Designing a minibinder for a Reichenbachiella gluconate 2-dehydrogenase subunit 3 family protein

The target is a gluconate 2-dehydrogenase subunit 3 family protein from Reichenbachiella sp., possibly a single domain of it: MDRRDVIKSMSLALGYSLTPAALTTLLSSCVQKGTVDWSPVFLSADEAFAVEQLAEVFLPKTEIPGAKDVRAIAFLDAFISDIMKPADQDKFRLGLNHWIKKFEVRIDKSIAYATAEDFKADLKSYFDISKERQTEIKELLNTIEPGEETEEYFIYSFLFKVKNLAMFGFYASEEIGENVLSYLPIPENYQGCIPVEQIGNAWSL

The starting design is a 75-residue minibinder: GLPYEIIYGELNPRRPVNKTVEEVVALIRSPRARRIPLSPDREALLVKDGGRHYVIAVRYDPDGNPARVAIQRLQ

Predicted complex (target, then binder):
């Protein structure tokens, strides 16, 4: 069925006559996927959108800028590309791939069409957990042996890396503008100064 | 022009930033620096120099000159 036949069929199904331009606009609105306004160098376009939406859950816009406003994920993308060793890049990508796969199963659609509420609910499922589980995951992240990594290890490593690198990019932007002068070590030990109330403080890490 | 202030971030004395003001300005202008626009008047730069990696945060004045700069050495 060519495009002309599809347009004709949809016009009949809707019970009124549509011009090809009007129908094209309608269809384009129905299938618009999420994008970012910067050019990724490590992440794919869909991955960049997803990670940026995830970062906005960690650092939402309030009276102060959110992660999206300061392009925290453009910073993260460049940092992973230029600074991280290949093994750490591979670890990040494994976690990203596991996270996307589980996320898409949960929402039953491509992550490129996920809503802000989809991302918020997904992050809550990982972080709004019992204190006992939080302790177990922190221990897992600190003590796992090479070759024993689980899907859960990779996903949580990925989530904390996104949080920490997004906060680093946010701090670089806000610190230079606010006359506050403190750069921390690479973010695995960073403790954020900004609230993360919506995600149960993201375990204050 | 030269920025009014360069902030040498050092959280670990094993990663000192041994750069003069002129060397930092040269890194900011380097074509090898990867530039990440953070906001209309601020950017981060990732630059490799002398086998070391640096993050440089810059706030620009309205004329486009660096007004305030922070530099930190990464591992």
């Amino acid at each position: 069925m060519d495009r002309r036949d599809v347009i004709k069929s949809m016009s009949l199904a809707l019970g009124y006559s549509l011009t090809p331009a009007a129908l094209t606009t309608l269809l384009s609105s129905c299938v618009q996927k999420g994008t970012v306004d910067w050019s990724p160098v490590f992440l794919s376009a869909d991955e960049a959108f997803a990670v940026e939406q995830l970062a906005e859950v960690f650092l939402p816009k309030t009276e102060i800028p959110g992660a999206k406003d300061v392009r925290a994920i453009a910073f993260l993308d460049a940092f992973i590309s230029d600074i991280m060793k290949p093994a750490d890049q591979d670890k990040f990508r494994l976690g990203l791939n596991h996270w996307i796969k589980k996320f898409e199963v949960r929402i039953d659609k491509s992550i490129a069409y996920a809503t802000a509420e989809d991302f918020k609910a997904d992050l809550k499922s990982y972080f709004d957990i019992s204190k006992e589980r939080q302790t177990e995951i922190k221990e897992l992240l600190n003590t796992i042996e090479p070759g024993e990594e689980t899907e859960e290890y990779f996903i949580y490593s990925f989530l904390f890396k996104v949080k920490n690198l997004a906060m680093f990019g946010f701090y670089a932007s806000e610190e230079i503008g606010e006359n506050v002068l403190s750069y921390l070590p690479i973010p695995e030990n960073y403790q954020g100064c900004i609230p993360v109330e919506q995600i149960g403080n993201a375990w204050s890490l | 022009g030269l920025p009014y202030e360069i902030i040498y971030g050092e959280l670990n004395p094993r990663r000192p930033v041994n750069k003069t003001v002129e060397e930092v300005v040269a890194l900011i202008r380097s074509p090898r620096a990867r530039r990440i626009p953070l906001s209309p008047d601020r950017e981060a730069l990732l630059v490799k120099d002398g086998g070391r990696h640096y993050v440089i945060a810059v706030r620009y004045d309205p004329d486009g000159n660096p007004a305030r700069v922070a530099i930190q050495r990464l591992q």

All structures and binding changes here come from computation, and none has been observed in an experiment.

With the starting design as the reference, what does A44M do on the binder's third strand? Predicted binding is much stronger, and this design becomes the reference. Ala44 rests against target Phe75, while the longer Met44 also reaches target Ala172. The pose shifts, bringing binder Ile7 against target Glu175 and binder Leu46 against Phe75. Flexible, nonpolar methionine probably fills space between the target's helices, though the repositioning may contribute too.

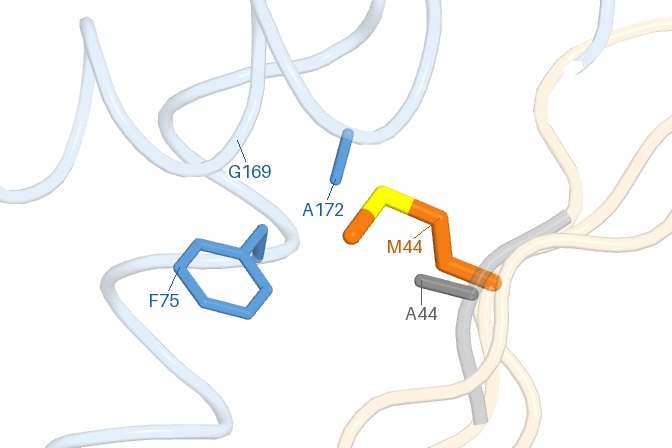
A44M is shown beside target Phe75, Gly169 and Ala172, with the old side chain in gray, the new one in orange and target residues in blue. Dashes in these pictures mark polar contacts in a single prediction; the description keeps to bonds found in a majority of the models.

How does R42S, on the same strand, fare? The swap is expected to hurt, so the reference stands. Arg42 lies against target Ile176, whereas Ser42 keeps no steady contact, and binder Gln72 also loses target Phe168. Arginine has a long carbon stem that can cover a nonpolar neighbor, and serine is probably too short to do so.

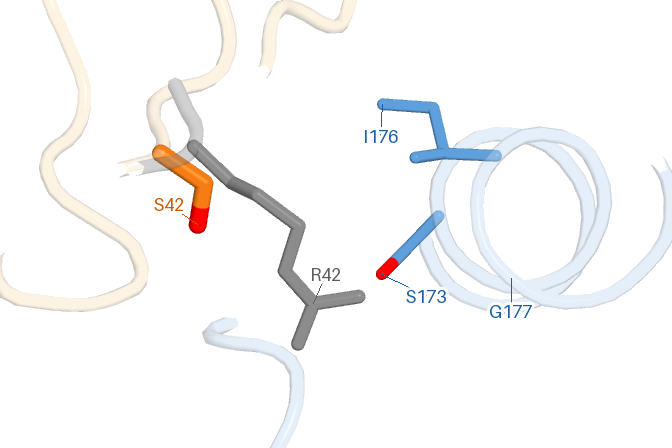
R42S is shown with target Ser173, Ile176 and Gly177.

What happens with V55E/A70G, on the fourth and fifth strands? Predicted binding is greatly reduced, and neither swap is kept. Val55 packs against target Phe168, but Glu55 meets target Phe75 instead. Ala70 contacts target Glu175, while Gly70 only grazes target Ile176. Placing a charge among aromatic rings is likely costly, and glycine tends to loosen a strand, but this round cannot separate the two effects.

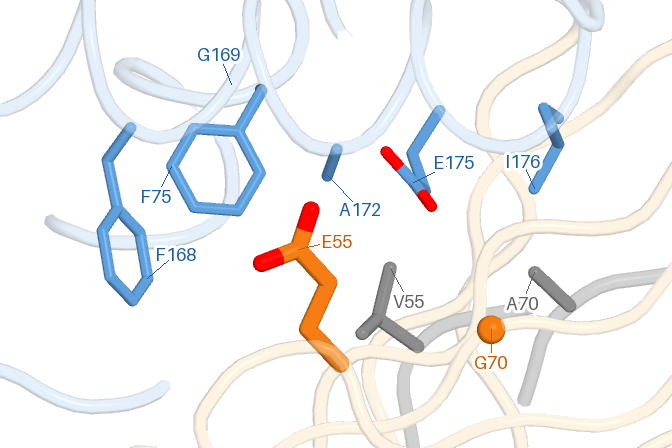
V55E/A70G is shown with target residues including Phe75, Phe168, Glu175 and Ile176.

What about L46R/R68F, on the third and fifth strands? The pair is expected to hurt badly and is dropped. In the reference, Leu46 sits among target Phe75, Ala78 and Ile83, while Arg68 lies on target Ile176 and hydrogen bonds to the backbone of target Glu175. The variant cannot be placed reliably, so its contacts are unknown. Arginine may suit the greasy patch poorly, and phenylalanine's ring cannot make that hydrogen bond. Either swap could be responsible.

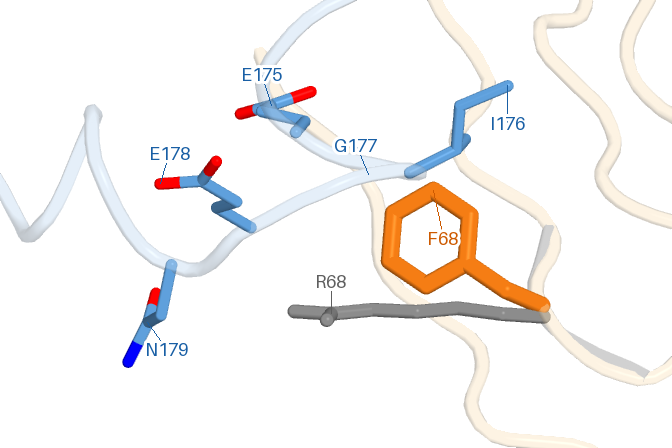
R68F is shown near target Glu175, Ile176 and Gly177, with the variant laid onto the earlier design's pose.

How does the second strand take L38V? Predicted binding is improved, and the swap joins Met44 in the reference. Leu38 contacts target Ser173, whereas Val38 settles against target Val70, and binder Ile7 lets go of target Glu175. Valine is well suited to strands and here finds a nonpolar partner, which may account for the gain.

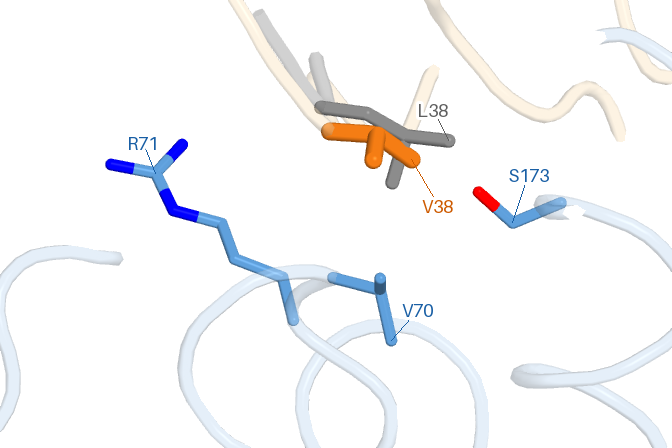
L38V is shown with target Val70, Arg71 and Ser173.

What follows from Q72E, on the fifth strand? Predicted binding is weaker, and the reference keeps its glutamine. Gln72 rests on target Phe168, but Glu72 ends up near the negative charge of target Glu175. Binder Leu11 gains target Phe168 and Tyr171, and target Ile83 trades binder Leu74 for Leu46. In this pose, repulsion between the two glutamates plausibly outweighs the added packing.

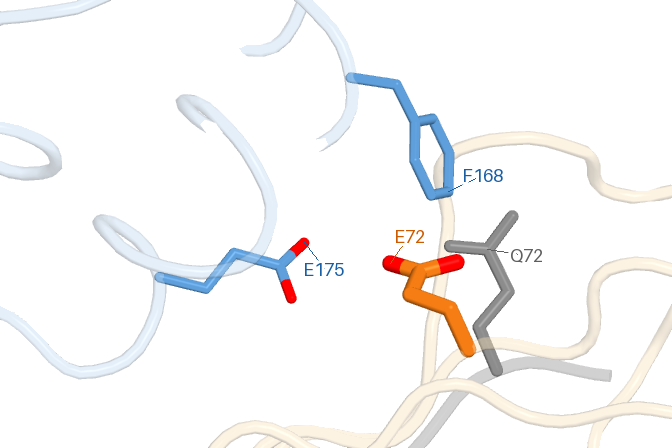
Q72E is shown with target Phe168 and Glu175.

What does G9K change on the first strand? It is expected to help, and it is carried forward. Gly9 has no lasting contact, while Lys9 lies along target Glu175, forms a salt bridge with it and hydrogen bonds to target Tyr190. Binder Arg42 gains a hydrogen bond to the backbone of target Ser173, although binder Val55 loses target Phe75 and binder Gln72 loses target Phe168. Giving the acidic Glu175 a positive partner is the likely benefit.

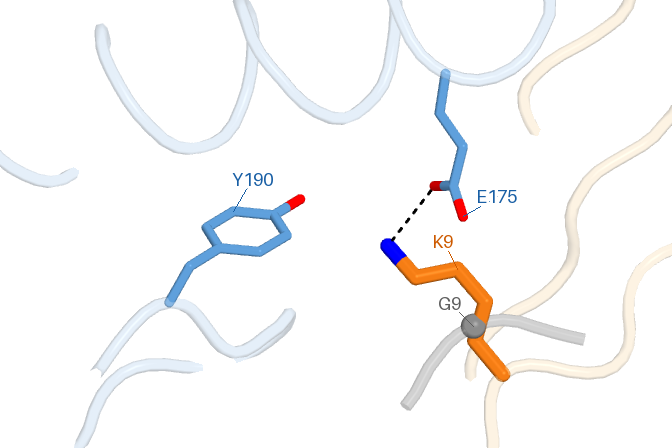
G9K is shown with target Glu175 and Tyr190, with the old binder laid onto the new pose.

How does R34M, on the second strand, compare? Predicted binding is far weaker, so Arg34 stays. The arginine contacts target Val41, Ala78 and Asp82 and makes a salt bridge with Asp82. Met34 still touches Ala78 and Asp82, but loses both Val41 and the charge pairing. A long side chain alone seems insufficient here, and the positive tip probably matters.

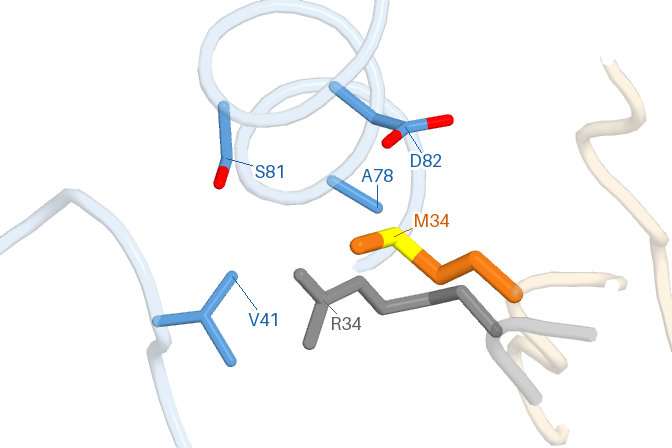
R34M is shown with target Val41, Ala78, Ser81 and Asp82.

What is the effect of V58G, on the fourth strand? Predicted binding is reduced, and the swap is set aside. Valine and glycine alike only brush target Ile176, so direct contact does not explain it. Next door, binder Arg59 loses target Glu178 and moves its hydrogen bond from the backbone of Ile176 to that of target Gly177, while binder Val55 and Gln72 regain their aromatic partners. Glycine may leave the strand less firmly supported.

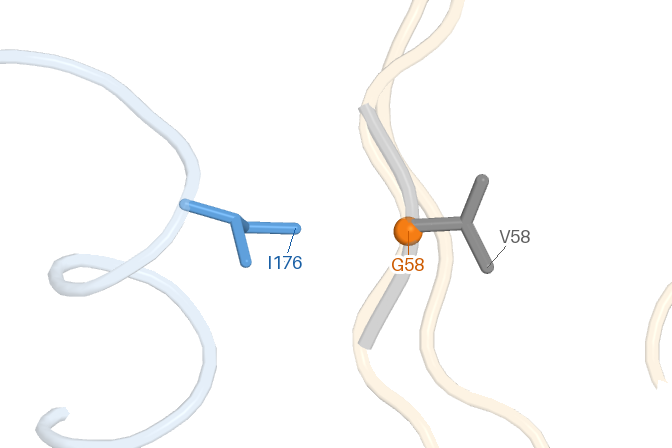
V58G is shown with target Ile176.

And A57Y, on the same strand? Predicted binding falls sharply, leaving the reference as it is. Ala57 sits against target Ile176. Tyr57 touches target Ala172 as well, but the pose shifts: binder Arg42 loses its hydrogen bond to target Ser173 and its salt bridge with target Glu174, and binder Met44 leaves Ala172 for target Arg71. Despite fresh contacts from binder Val38 and Leu46, the ring appears too bulky for this spot.

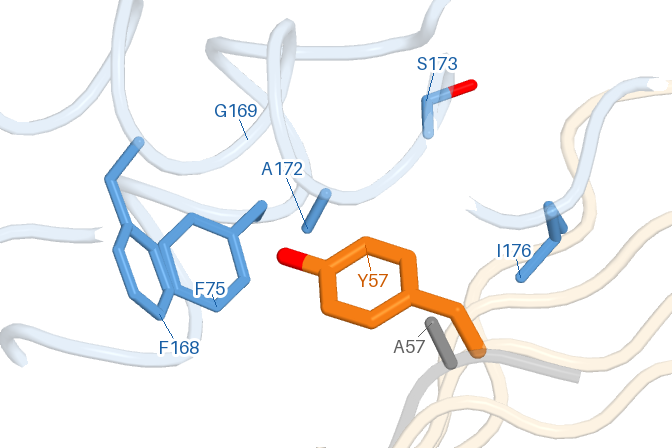
A57Y is shown with target residues including Ala172, Ser173 and Ile176.

Where does R42I lead? It is expected to hurt a great deal, and it is discarded. Arg42 now covers target Ile176, hydrogen bonds to the backbone of target Ser173 and pairs with target Glu174. With Ile42, no dependable pose emerges, so any explanation is tentative. Isoleucine is nonpolar like arginine's stem, but it lacks the reach and the polar end.

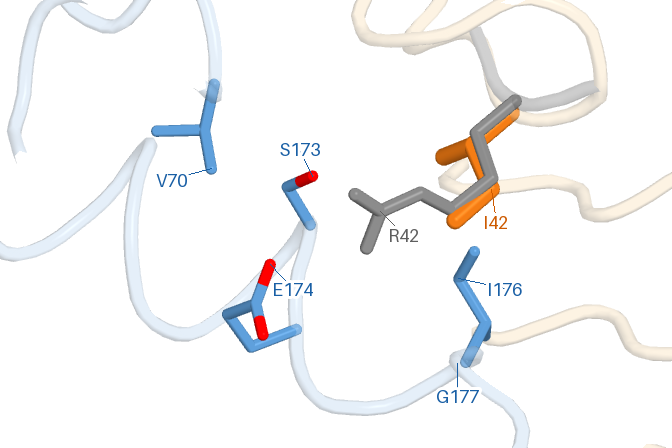
R42I is shown near target Ser173, Glu174 and Ile176, with the variant laid onto the earlier design's pose.

What comes of R42Q/A57G? Predicted binding is weaker, and both swaps are left behind. Gln42 preserves arginine's contact with target Ile176 and its hydrogen bond to target Ser173, but not the salt bridge with target Glu174. Gly57 scarcely reaches Ile176, which Ala57 packs against. Binder Arg68 and Gln72 pick up contacts, apparently without making up the difference. The lost charge, the lost methyl group or both could be the cause.

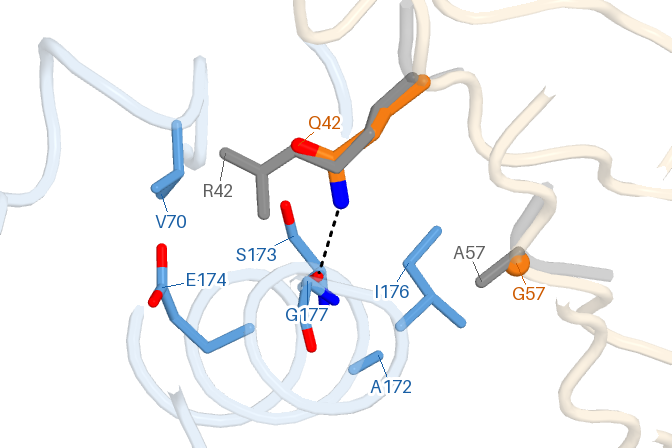
R42Q/A57G is shown with target residues including Ala172, Ser173, Glu174 and Ile176.

How does V55F/Q72E perform? Predicted binding is stronger, and both swaps enter the reference. Val55 contacts only target Phe168, whereas Phe55 spans target Phe75, Phe168 and Ala172. Gln72 skims Phe168 and target Gln191, while Glu72 packs against Phe168. Binder Leu11 and Val38 gain contacts, although binder Arg42 gives up its hydrogen bond and salt bridge, and binder Pro37 its backbone hydrogen bond to target Arg71. Because Q72E alone weakens predicted binding in an earlier round, the aromatic packing is an attractive explanation. However, that round lacks Lys9, and V55F is never tried alone, so the credit stays with the pair.

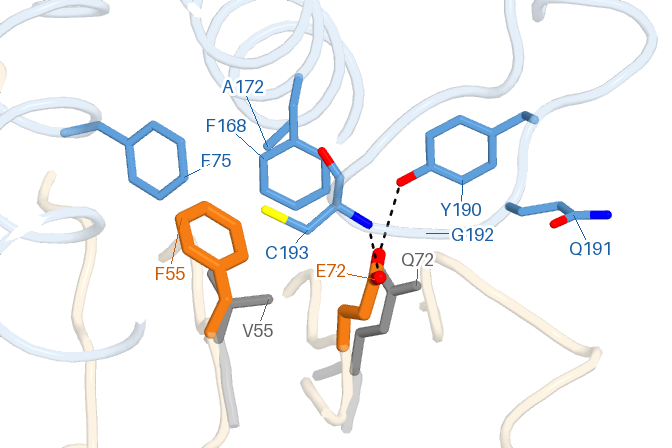
V55F/Q72E is shown with target residues including Phe75, Phe168, Ala172 and Gln191.

What does V38Y do on the second strand? Predicted binding is essentially unchanged, so the reference retains valine. Tyr38 keeps Val38's contacts with target Val70 and Arg71 and adds target Ser173. Binder Pro37 recovers its hydrogen bond to Arg71, while binder Met44 loses touch with that residue. The site evidently has room for a ring, and the contacts do not show why tyrosine matches valine when leucine falls short.

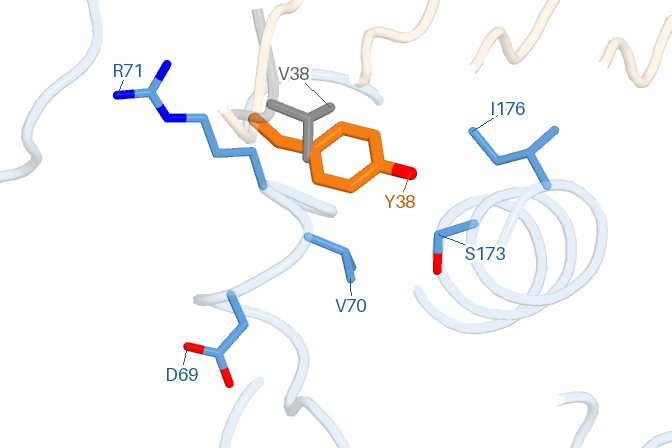
V38Y is shown with target residues including Val70, Arg71 and Ser173.

How about I36V, also on the second strand? It makes little difference to predicted binding and is not adopted. Ile36 covers target Ala74, Phe75 and Ala78, and the shorter Val36 no longer reaches Ala78. Binder Leu46 gains target Phe79 and Ile83, while binder Met44 loses target Arg71. These changes may roughly cancel, with either branched side chain still covering Phe75.

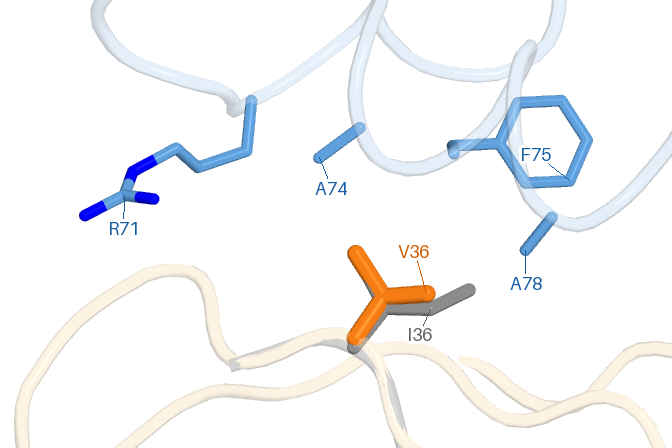
I36V is shown with target Arg71, Ala74, Phe75 and Ala78.

The best design overall carries G9K/L38V/A44M/V55F/Q72E. Its predicted binding is much stronger than that of the start, and its interface is modelled with confidence.

Its sequence is: GLPYEIIYKELNPRRPVNKTVEEVVALIRSPRARRIPVSPDREMLLVKDGGRHYFIAVRYDPDGNPARVAIERLQ

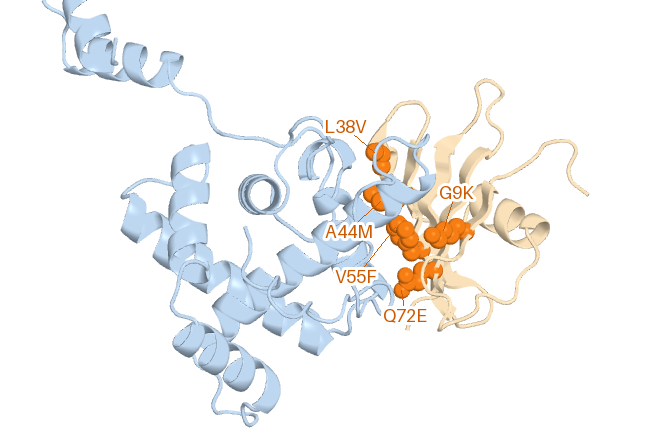
The final complex is shown with the target in pale blue, the binder in pale orange and the side chains that differ from the start as orange spheres.

For this target, the predictions favor nonpolar side chains over the helical patch around Phe75, Phe168 and Ala172. On the binder, that means methionine at 44, isoleucine or valine at 36, and phenylalanine at 55, the last tested only alongside Glu72. Binder Leu11, Leu46 and Leu74 extend the nonpolar contact. Position 38, facing target Val70, does well with valine or tyrosine, and position 57 does best with a small alanine against target Ile176.

Around this patch, the predictions favor long, positive binder side chains: Lys9 for target Glu175, Arg34 for target Asp82, and Arg42 across target Ile176, with Arg59 and Arg68 near target Glu178. They argue against replacing Arg34 or Arg42, putting a bulky ring at 57 or glycine at 58, and adding an unpaired acid near target Glu175. Charges at binder positions 46 and 55 also look unfavorable, though that evidence comes only from paired swaps.